# Substitutions in a minibinder against an antibiotic biosynthesis monooxygenase domain protein

The target, a bacterial antibiotic biosynthesis monooxygenase domain protein: MHNVGDILWPESFRWRVAMTVIISGYLDFENPEDVPKLIASARPHIEGALSEEGCIAYSWTEDHLTRGRIWVYEEWSSSETLSAHLKSHWYTDMAGHLASYSMKPGAVVKKYRVDLEEPVYDEDGNPRGDFFTADG

The starting design, a 77-residue minibinder: NKVDNLEKNVNKVAEVPGDDVEYLLMATHFLIGYVDSIDTDDEDDRRRLRRLRRRLRRMRRQAQRLRRQQRRQQRRQ

The predicted pose of the binder on its target:
Amino acid sequence: MHNVGDILWPESFRWRVAMTVIISGYLDFENPEDVPKLIASARPHIEGALSEEGCIAYSWTEDHLTRGRIWVYEEWSSSETLSAHLKSHWYTDMAGHLASYSMKPGAVVKKYRVDLEEPVYDEDGNPRGDFFTADG
Amino acid sequence: NKVDNLEKNVNKVAEVPGDDVEYLLMATHFLIGYVDSIDTDDEDDRRRLRRLRRRLRRMRRQAQRLRRQQRRQQRRQ
Repeated sequence: MHNVGDILWPESFRWRVAMTVIISGYLDFENPEDVPKLIASARPHIEGALSEEGCIAYSWTEDHLTRGRIWVYEEWSSSETLSAHLKSHWYTDMAGHLASYSMKPGAVVKKYRVDLEEPVYDEDGNPRGDFFTADG
Repeated sequence: NKVDNLEKNVNKVAEVPGDDVEYLLMATHFLIGYVDSIDTDDEDDRRRLRRLRRRLRRMRRQAQRLRRQQRRQQRRQ
């Protein structure tokens, strides 16, 4: 079974293995009192994004230690489904909603392309920091 | 009132140092979305929104140019 890691794709191969894209980061707002209001009023935009094809997760949450900070976490089934979201009115409506509040500079929002996903706990229930399924 | 709030937020972004390029690109993109979200029949508001959109596009182009310059310098080092 040496072919799993060494699979050679033919030249005519016209589809790709979809890779999950994770978006993770935070935005800081001038007035911490705005954060609960912002998140509550964003509910239609959040529910809209969650209804899109390929949306696995879409979460905006208040940081309880750094006042005025909102963490964003999203999972998309592929770069194609993320791209469709970024063209959708759900995305532009959320972006406009966020921009209606007084945002601080220094936001950090990144995306990650997932090439390996596995549980944190192995078959014996032990937490693992290494990636352990690829060896089998 | 939404147009007044929009202009206030645009002015705040305009005061950010130009070297925070990642923030500027994101913020101008979001503010263009805010412009596009405002539905109004008031001709004065529509005129203000067009001016603000043009201003945001100029700010975005400047940030894009600075990012390209920074990436060119980093690749040469």

The site centred on a helical stretch of the target from Tyr91 to Ser100 and the following loop through Ala107, with the strand residue Leu27 nearby. The binder's second helix laid Tyr23, Met26, His29, Phe30, Leu31 and Tyr34 against this surface, while its first helix offered hydrogen bonds from Asn5, Asn9 and Lys12.

All structures and effects on binding here are a prediction model's presumably sensible guesses, and none was measured. Each candidate was made from the best design so far and compared with it.

## F30M+Y34Q

F30M+Y34Q scored far below the starting design in silico. Binder Phe30 had rested against target Ala95, Leu98 and Met103, and binder Tyr34 against target Gly96, Ala99 and Ser100. With both rings replaced by flexible chains, the model could not place the binder reliably, perhaps because too much flat packing surface was gone.

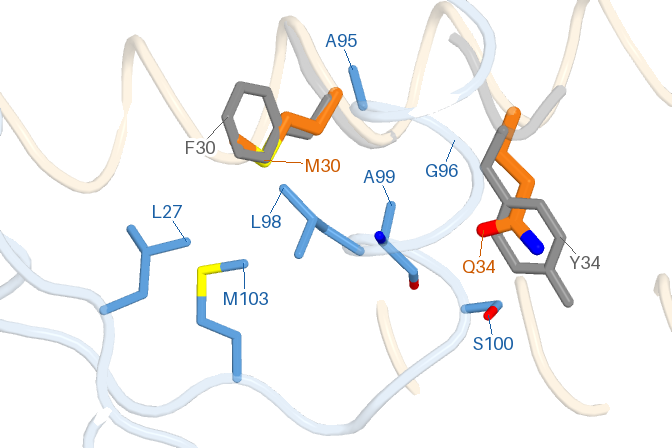
F30M+Y34Q near target Ala95, Gly96, Leu98, Ala99, Ser100 and Met103, with old side chains in gray, new ones in orange and target residues in blue. Throughout, dashed lines are the polar contacts of just the one model drawn; only those that persist from model to model count as bonds in the text.

## N5D

N5D was predicted to weaken binding. Binder Asn5 had hydrogen-bonded to the backbone of target Ser100, and with aspartate the docking became uncertain. Aspartate has nearly the same shape but cannot donate a hydrogen bond, and its charge may be unwelcome near the carbonyls at the end of a helix.

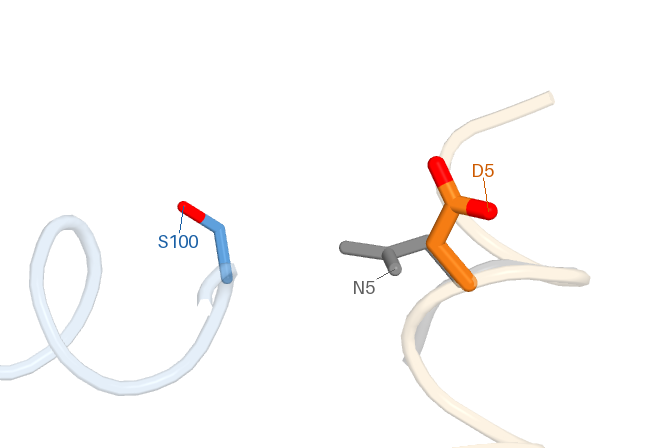
N5D beside target Ser100.

## F30M+G33P

With F30M+G33P, predicted binding was much weaker. Binder Gly33 had only grazed target Thr92 and Gly96, and no dependable complex emerged for the candidate. Proline lacks the backbone NH that a helix needs, so it may have distorted the second helix, compounding the loss of the ring one turn earlier.

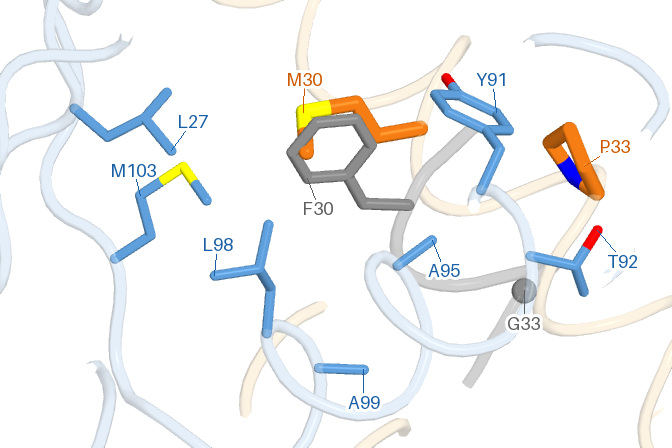
F30M+G33P among target residues including Thr92, Ala95, Leu98 and Met103.

## N5M+N9Q

N5M+N9Q underperformed the starting design in silico. Binder Asn5 and Asn9 had hydrogen-bonded to the backbone of target Ser100 and Ala99, respectively, and the new arrangement was too uncertain to read. Methionine has no amide and glutamine holds its amide one carbon farther out, so either could have upset these short polar links.

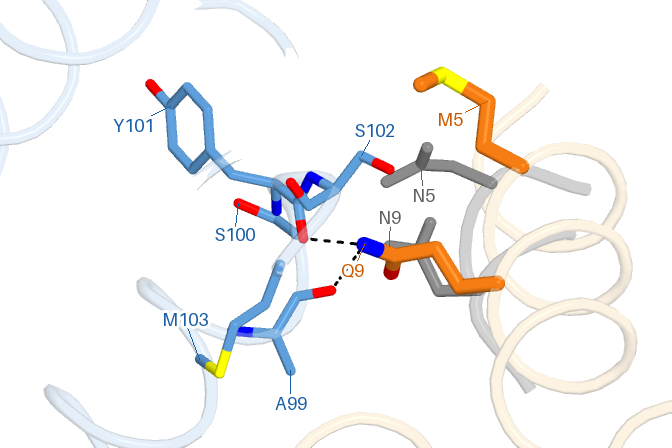
N5M+N9Q alongside target Ala99 through Met103.

## Y23F+Y34S

Y23F+Y34S was less likely to bind, by the model. Binder Phe23 kept the tyrosine's contacts with target Met103, Lys104 and Pro105. Binder Ser34 formed a hydrogen bond to the backbone of target Gly96, but this apparently did not repay the loss of a ring spanning target Gly96, Ala99 and Ser100.

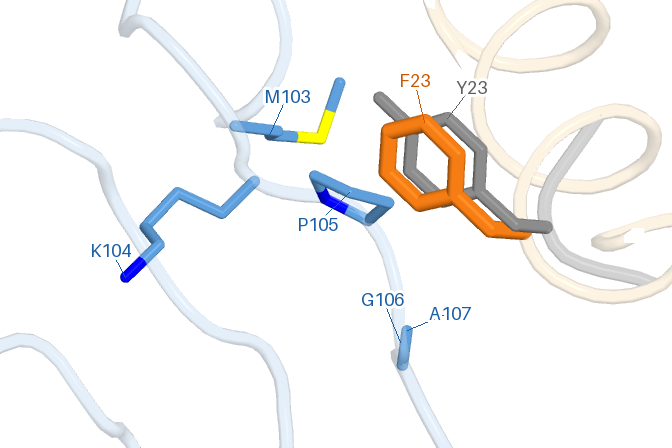
The Y23F substitution of this pair, beside target Met103 through Ala107.

## N5L+L31I

N5L+L31I was predicted to weaken binding greatly, and the model found no convincing placement. Leucine at binder position 5 could not reproduce the hydrogen bond to target Ser100. Binder Leu31 had leaned on target Ala99, and isoleucine, which branches closer to the backbone, may have suited that spot or the helix less well.

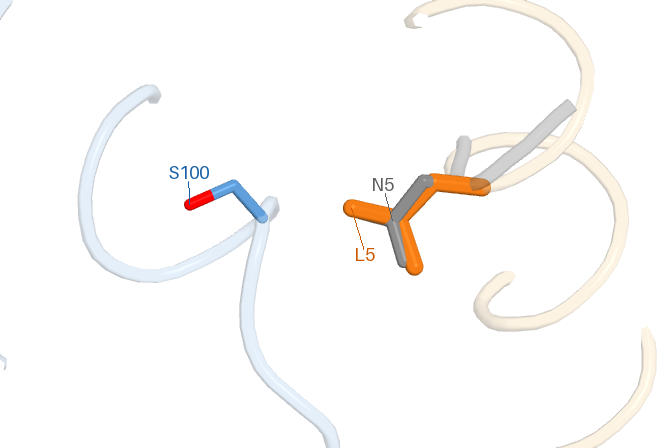
N5L next to target Ser100.

## K12T+F30L

The model scored K12T+F30L below the starting design. Binder Lys12 had hydrogen-bonded to target Ser102, whereas threonine only skimmed target Met103 to Pro105. Binder Leu30 still reached target Ala95, but no longer Leu98 or Met103.

Other contacts shifted too. Binder Asn5 gained a hydrogen bond to target Ser102, and binder Asn9 both touched target Met103 and bonded to its backbone. Binder Asp20 lost its bond to the backbone of target Gly106, while binder Tyr23 and Leu31 lost contact with target Lys104 and Ala99, respectively. The losses seem to have outweighed the gains.

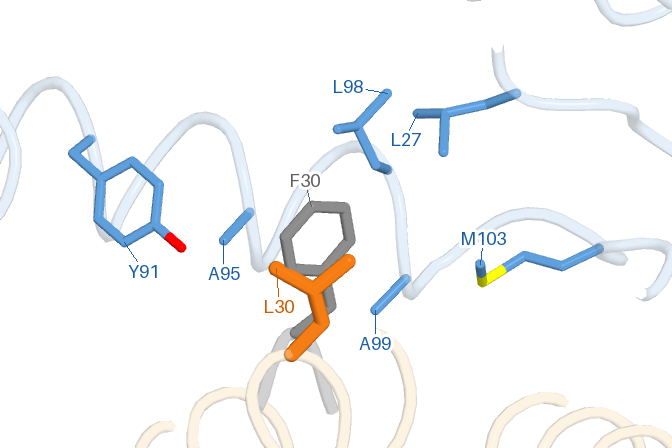
F30L with target residues including Ala95, Leu98 and Met103.

## Y23F

Y23F alone outperformed the starting design in silico and became the best design so far. The ring lay against target Met103, Lys104 and Pro105 as before, and binder Phe30 lost its contact with target Met103, so the contacts did not explain the gain. Possibly the carbon-rich surface of this loop suits a ring with no hydroxyl to desolvate. The result also pointed to Y34S as the liability in Y23F+Y34S.

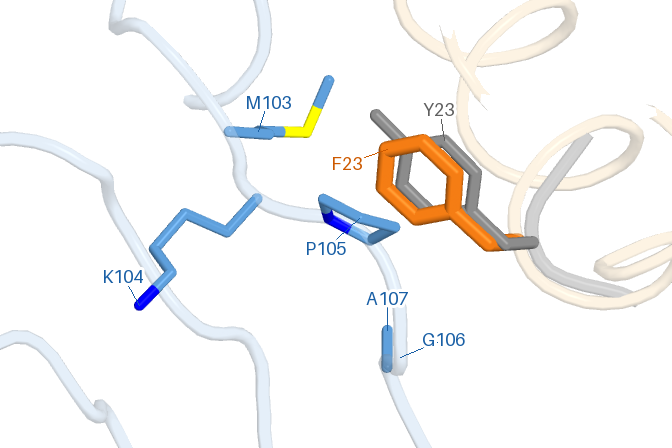
Y23F beside target Met103, Lys104, Pro105, Gly106 and Ala107.

## R46K

R46K left predicted binding about the same and was not kept. At this position in the binder's third helix, neither residue made lasting contact with the target, and the positive charge was preserved.

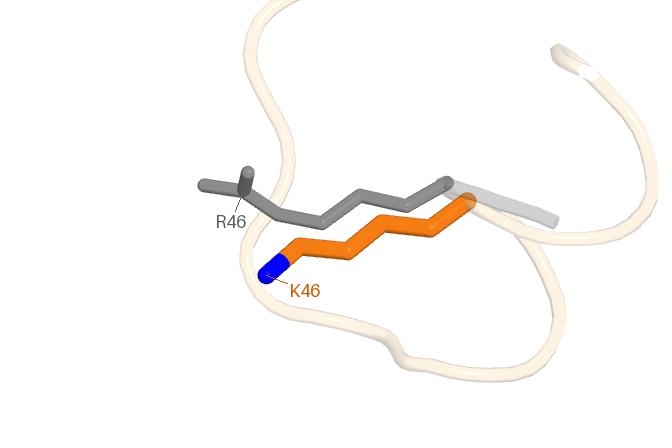
R46K, with no target residue close enough to be drawn.

## F30M

Predicted binding was weaker with F30M than with the best design so far. Binder Met30 retained contact with target Ala95 and Leu98 and also reached Met103. Touching more residues was therefore not enough, and a rigid, flat ring probably fits this hydrophobic patch better than a flexible chain.

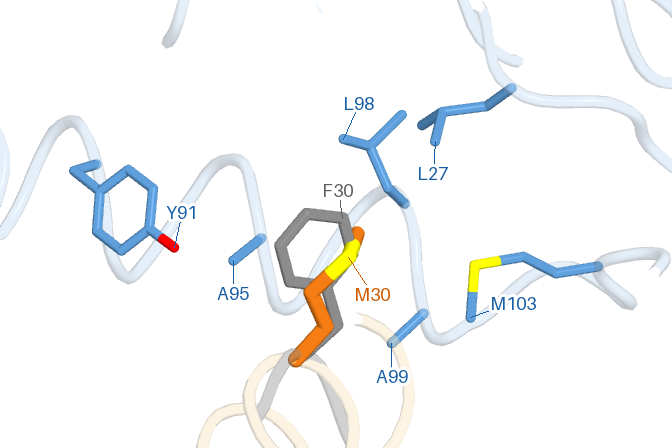
F30M with target Leu27, Tyr91, Ala95, Leu98, Ala99 and Met103.

## L31I+Y34E

L31I+Y34E underperformed by a wide margin in silico, leaving no trustworthy bound arrangement. Binder Leu31 and Tyr34 had both covered target Ala99, with the ring extending over Gly96 and Ser100. Glutamate would bring a charge to a surface with no obvious partner for it, although the isoleucine may also have contributed.

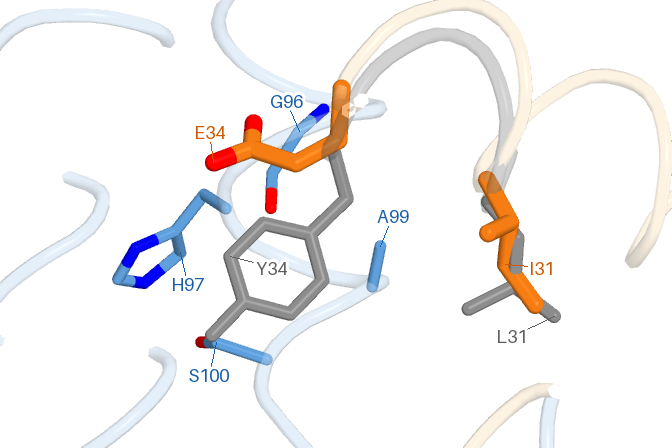
L31I+Y34E near target Gly96, His97, Ala99 and Ser100.

## N9D+F23L

By the model, N9D+F23L was far less likely to bind. Binder Asn9 had hydrogen-bonded to the backbone of target Ala99 and Ser100, and binder Phe23 had covered target Met103 to Pro105. The candidate could not be positioned with confidence. Losing the amide donor, the aromatic face or both could account for this.

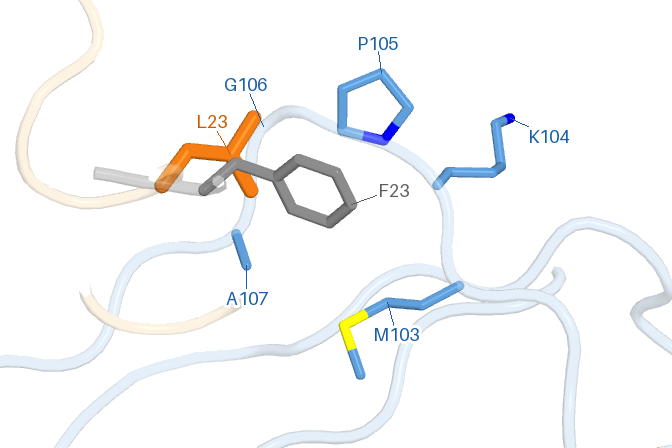
F23L beside target Met103 through Ala107.

## G33A+Q74R

G33A+Q74R was predicted to strengthen binding greatly, and both substitutions joined Y23F in the best design so far. Where binder Gly33 had merely brushed target Gly96, Ala33 settled against target Ala95. A methyl group can fill a small gap, and alanine also favors a helix more than glycine does. Binder position 74, in the third helix, had no persistent target contact before or after. G33A was thus the likelier cause, though it was not tested alone.

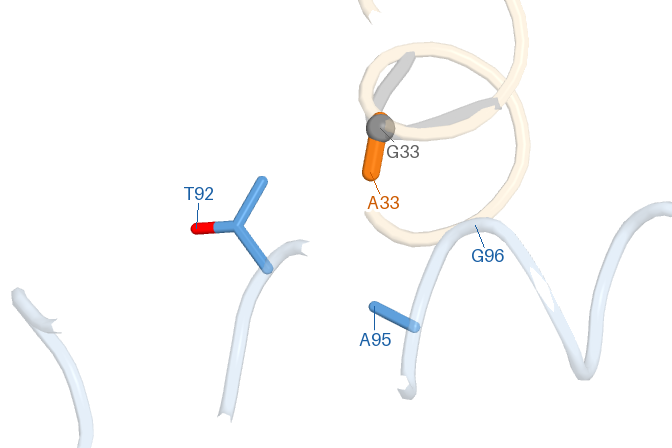
G33A with target Thr92, Ala95 and Gly96.

## E15K+R46K

E15K+R46K scored about level with the best design so far in silico and was not carried forward. Neither binder position engaged the target steadily with either side chain, which may be why even a charge reversal in the first helix was tolerated.

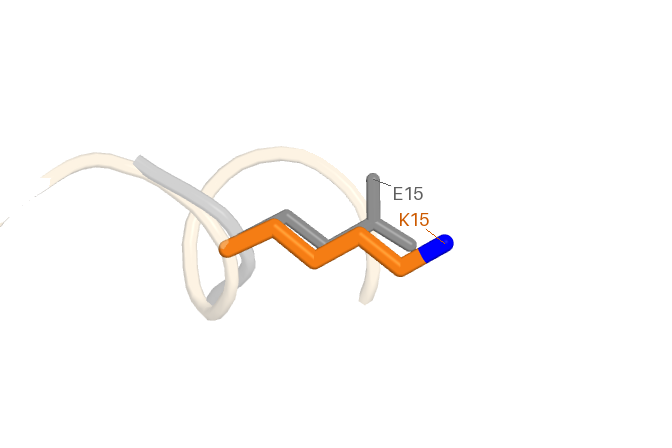
E15K, with no target residue near enough to appear.

## F30H+Y34F

Predicted binding was far weaker for F30H+Y34F. Binder His30 still met target Ala95 and Leu98, and binder Phe34 still met target Gly96, Ala99 and Ser100, so the contacts alone offered no explanation. Burying a polar imidazole against nonpolar side chains may have been costly, but a role for the missing tyrosine hydroxyl could not be excluded.

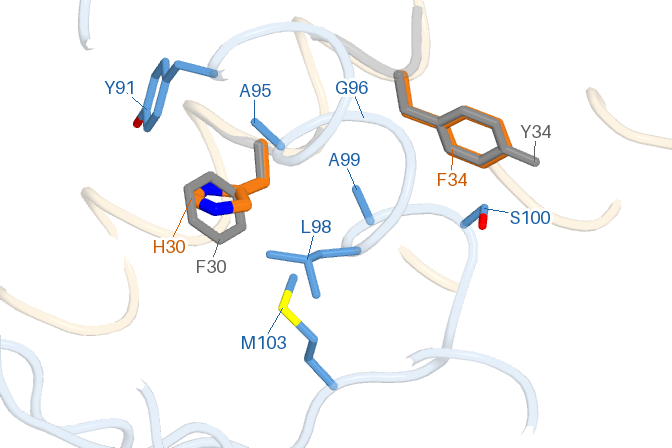
F30H+Y34F with target residues including Ala95, Gly96, Leu98, Ala99 and Ser100.

## N5S+L31N

N5S+L31N heavily underperformed in silico. Binder Ser5, perhaps too short, did not keep the hydrogen bond to target Ser100, and the polar Asn31 of the binder hardly reached target Ala99, which leucine had covered. Binder Phe30 regained target Met103, but binder Lys12 lost the salt bridge it made with target Glu30 in the best design so far. The hold of both helices had plausibly loosened.

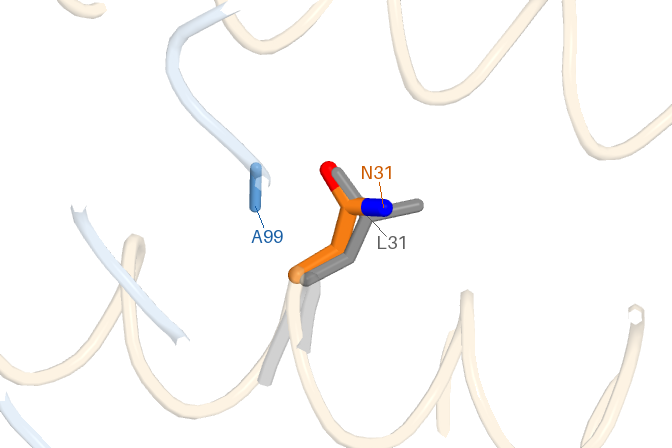
L31N beside target Ala99.

## V16R+A33G

The model scored V16R+A33G far below the best design so far. In the binder's loop, Arg16 kept valine's contact with target Pro105 and formed a salt bridge with target Glu30, but binder Lys12 lost its own bridge to that residue. Binder Gly33 gave up the packing against target Ala95 and only grazed Gly96. Since binder Arg74 was still present, the drop was consistent with Ala33 mattering, although V16R may have shared the blame.

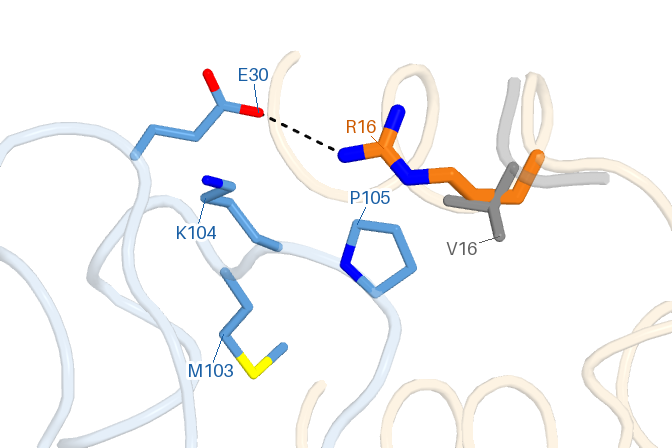
V16R with target Glu30, Met103, Lys104 and Pro105.

## The final design: Y23F+G33A+Q74R

The best design overall carried Y23F+G33A+Q74R. Its predicted binding was far stronger than that of the starting design, and its interface was modelled with confidence.

Its sequence: NKVDNLEKNVNKVAEVPGDDVEFLLMATHFLIAYVDSIDTDDEDDRRRLRRLRRRLRRMRRQAQRLRRQQRRQRRRQ

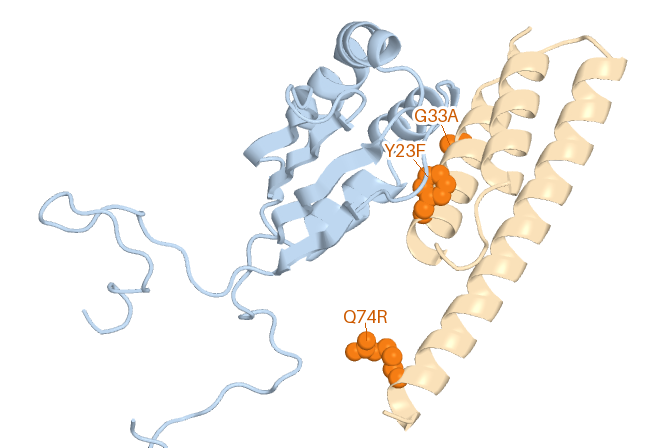
The whole final complex, with the target in pale blue, the binder in pale orange and the side chains that differ from the start as orange spheres.

## What this target wants from a binder

The predictions favored a helix with a closely fitting, largely hydrophobic face. On the binder, that meant phenylalanine at 23 against target Met103 to Pro105, phenylalanine at 30 against target Ala95 and Leu98, and tyrosine at 34 across target Gly96, Ala99 and Ser100. Alanine at binder position 33 against target Ala95 and leucine at 31 against target Ala99 also appeared favored, on the evidence of paired substitutions.

Beside this face, the model preferred asparagines at binder positions 5 and 9, whose neutral amides bonded to the target backbone from Ala99 to Tyr101. Binder Lys12 paired with target Glu30, and binder Val16 rested on target Pro105. Three further binder residues took part but were never varied: Asp20 bonded to the backbone of target Gly106, Met26 lay against target Leu27 and Ala107, and His29 both touched and hydrogen-bonded to target Tyr91.

The predictions disfavored every candidate that replaced an interface ring with a nonaromatic side chain, altered Asn5, Asn9 or Leu31 of the binder, or put histidine at 30 or proline at 33, though most of these changes came in pairs. The substitutions at binder positions 15 and 46 made little difference. Overall, the model favored keeping the rings and amides and refining the fit in small steps, and an extra hydrogen bond or salt bridge was no guarantee of stronger predicted binding.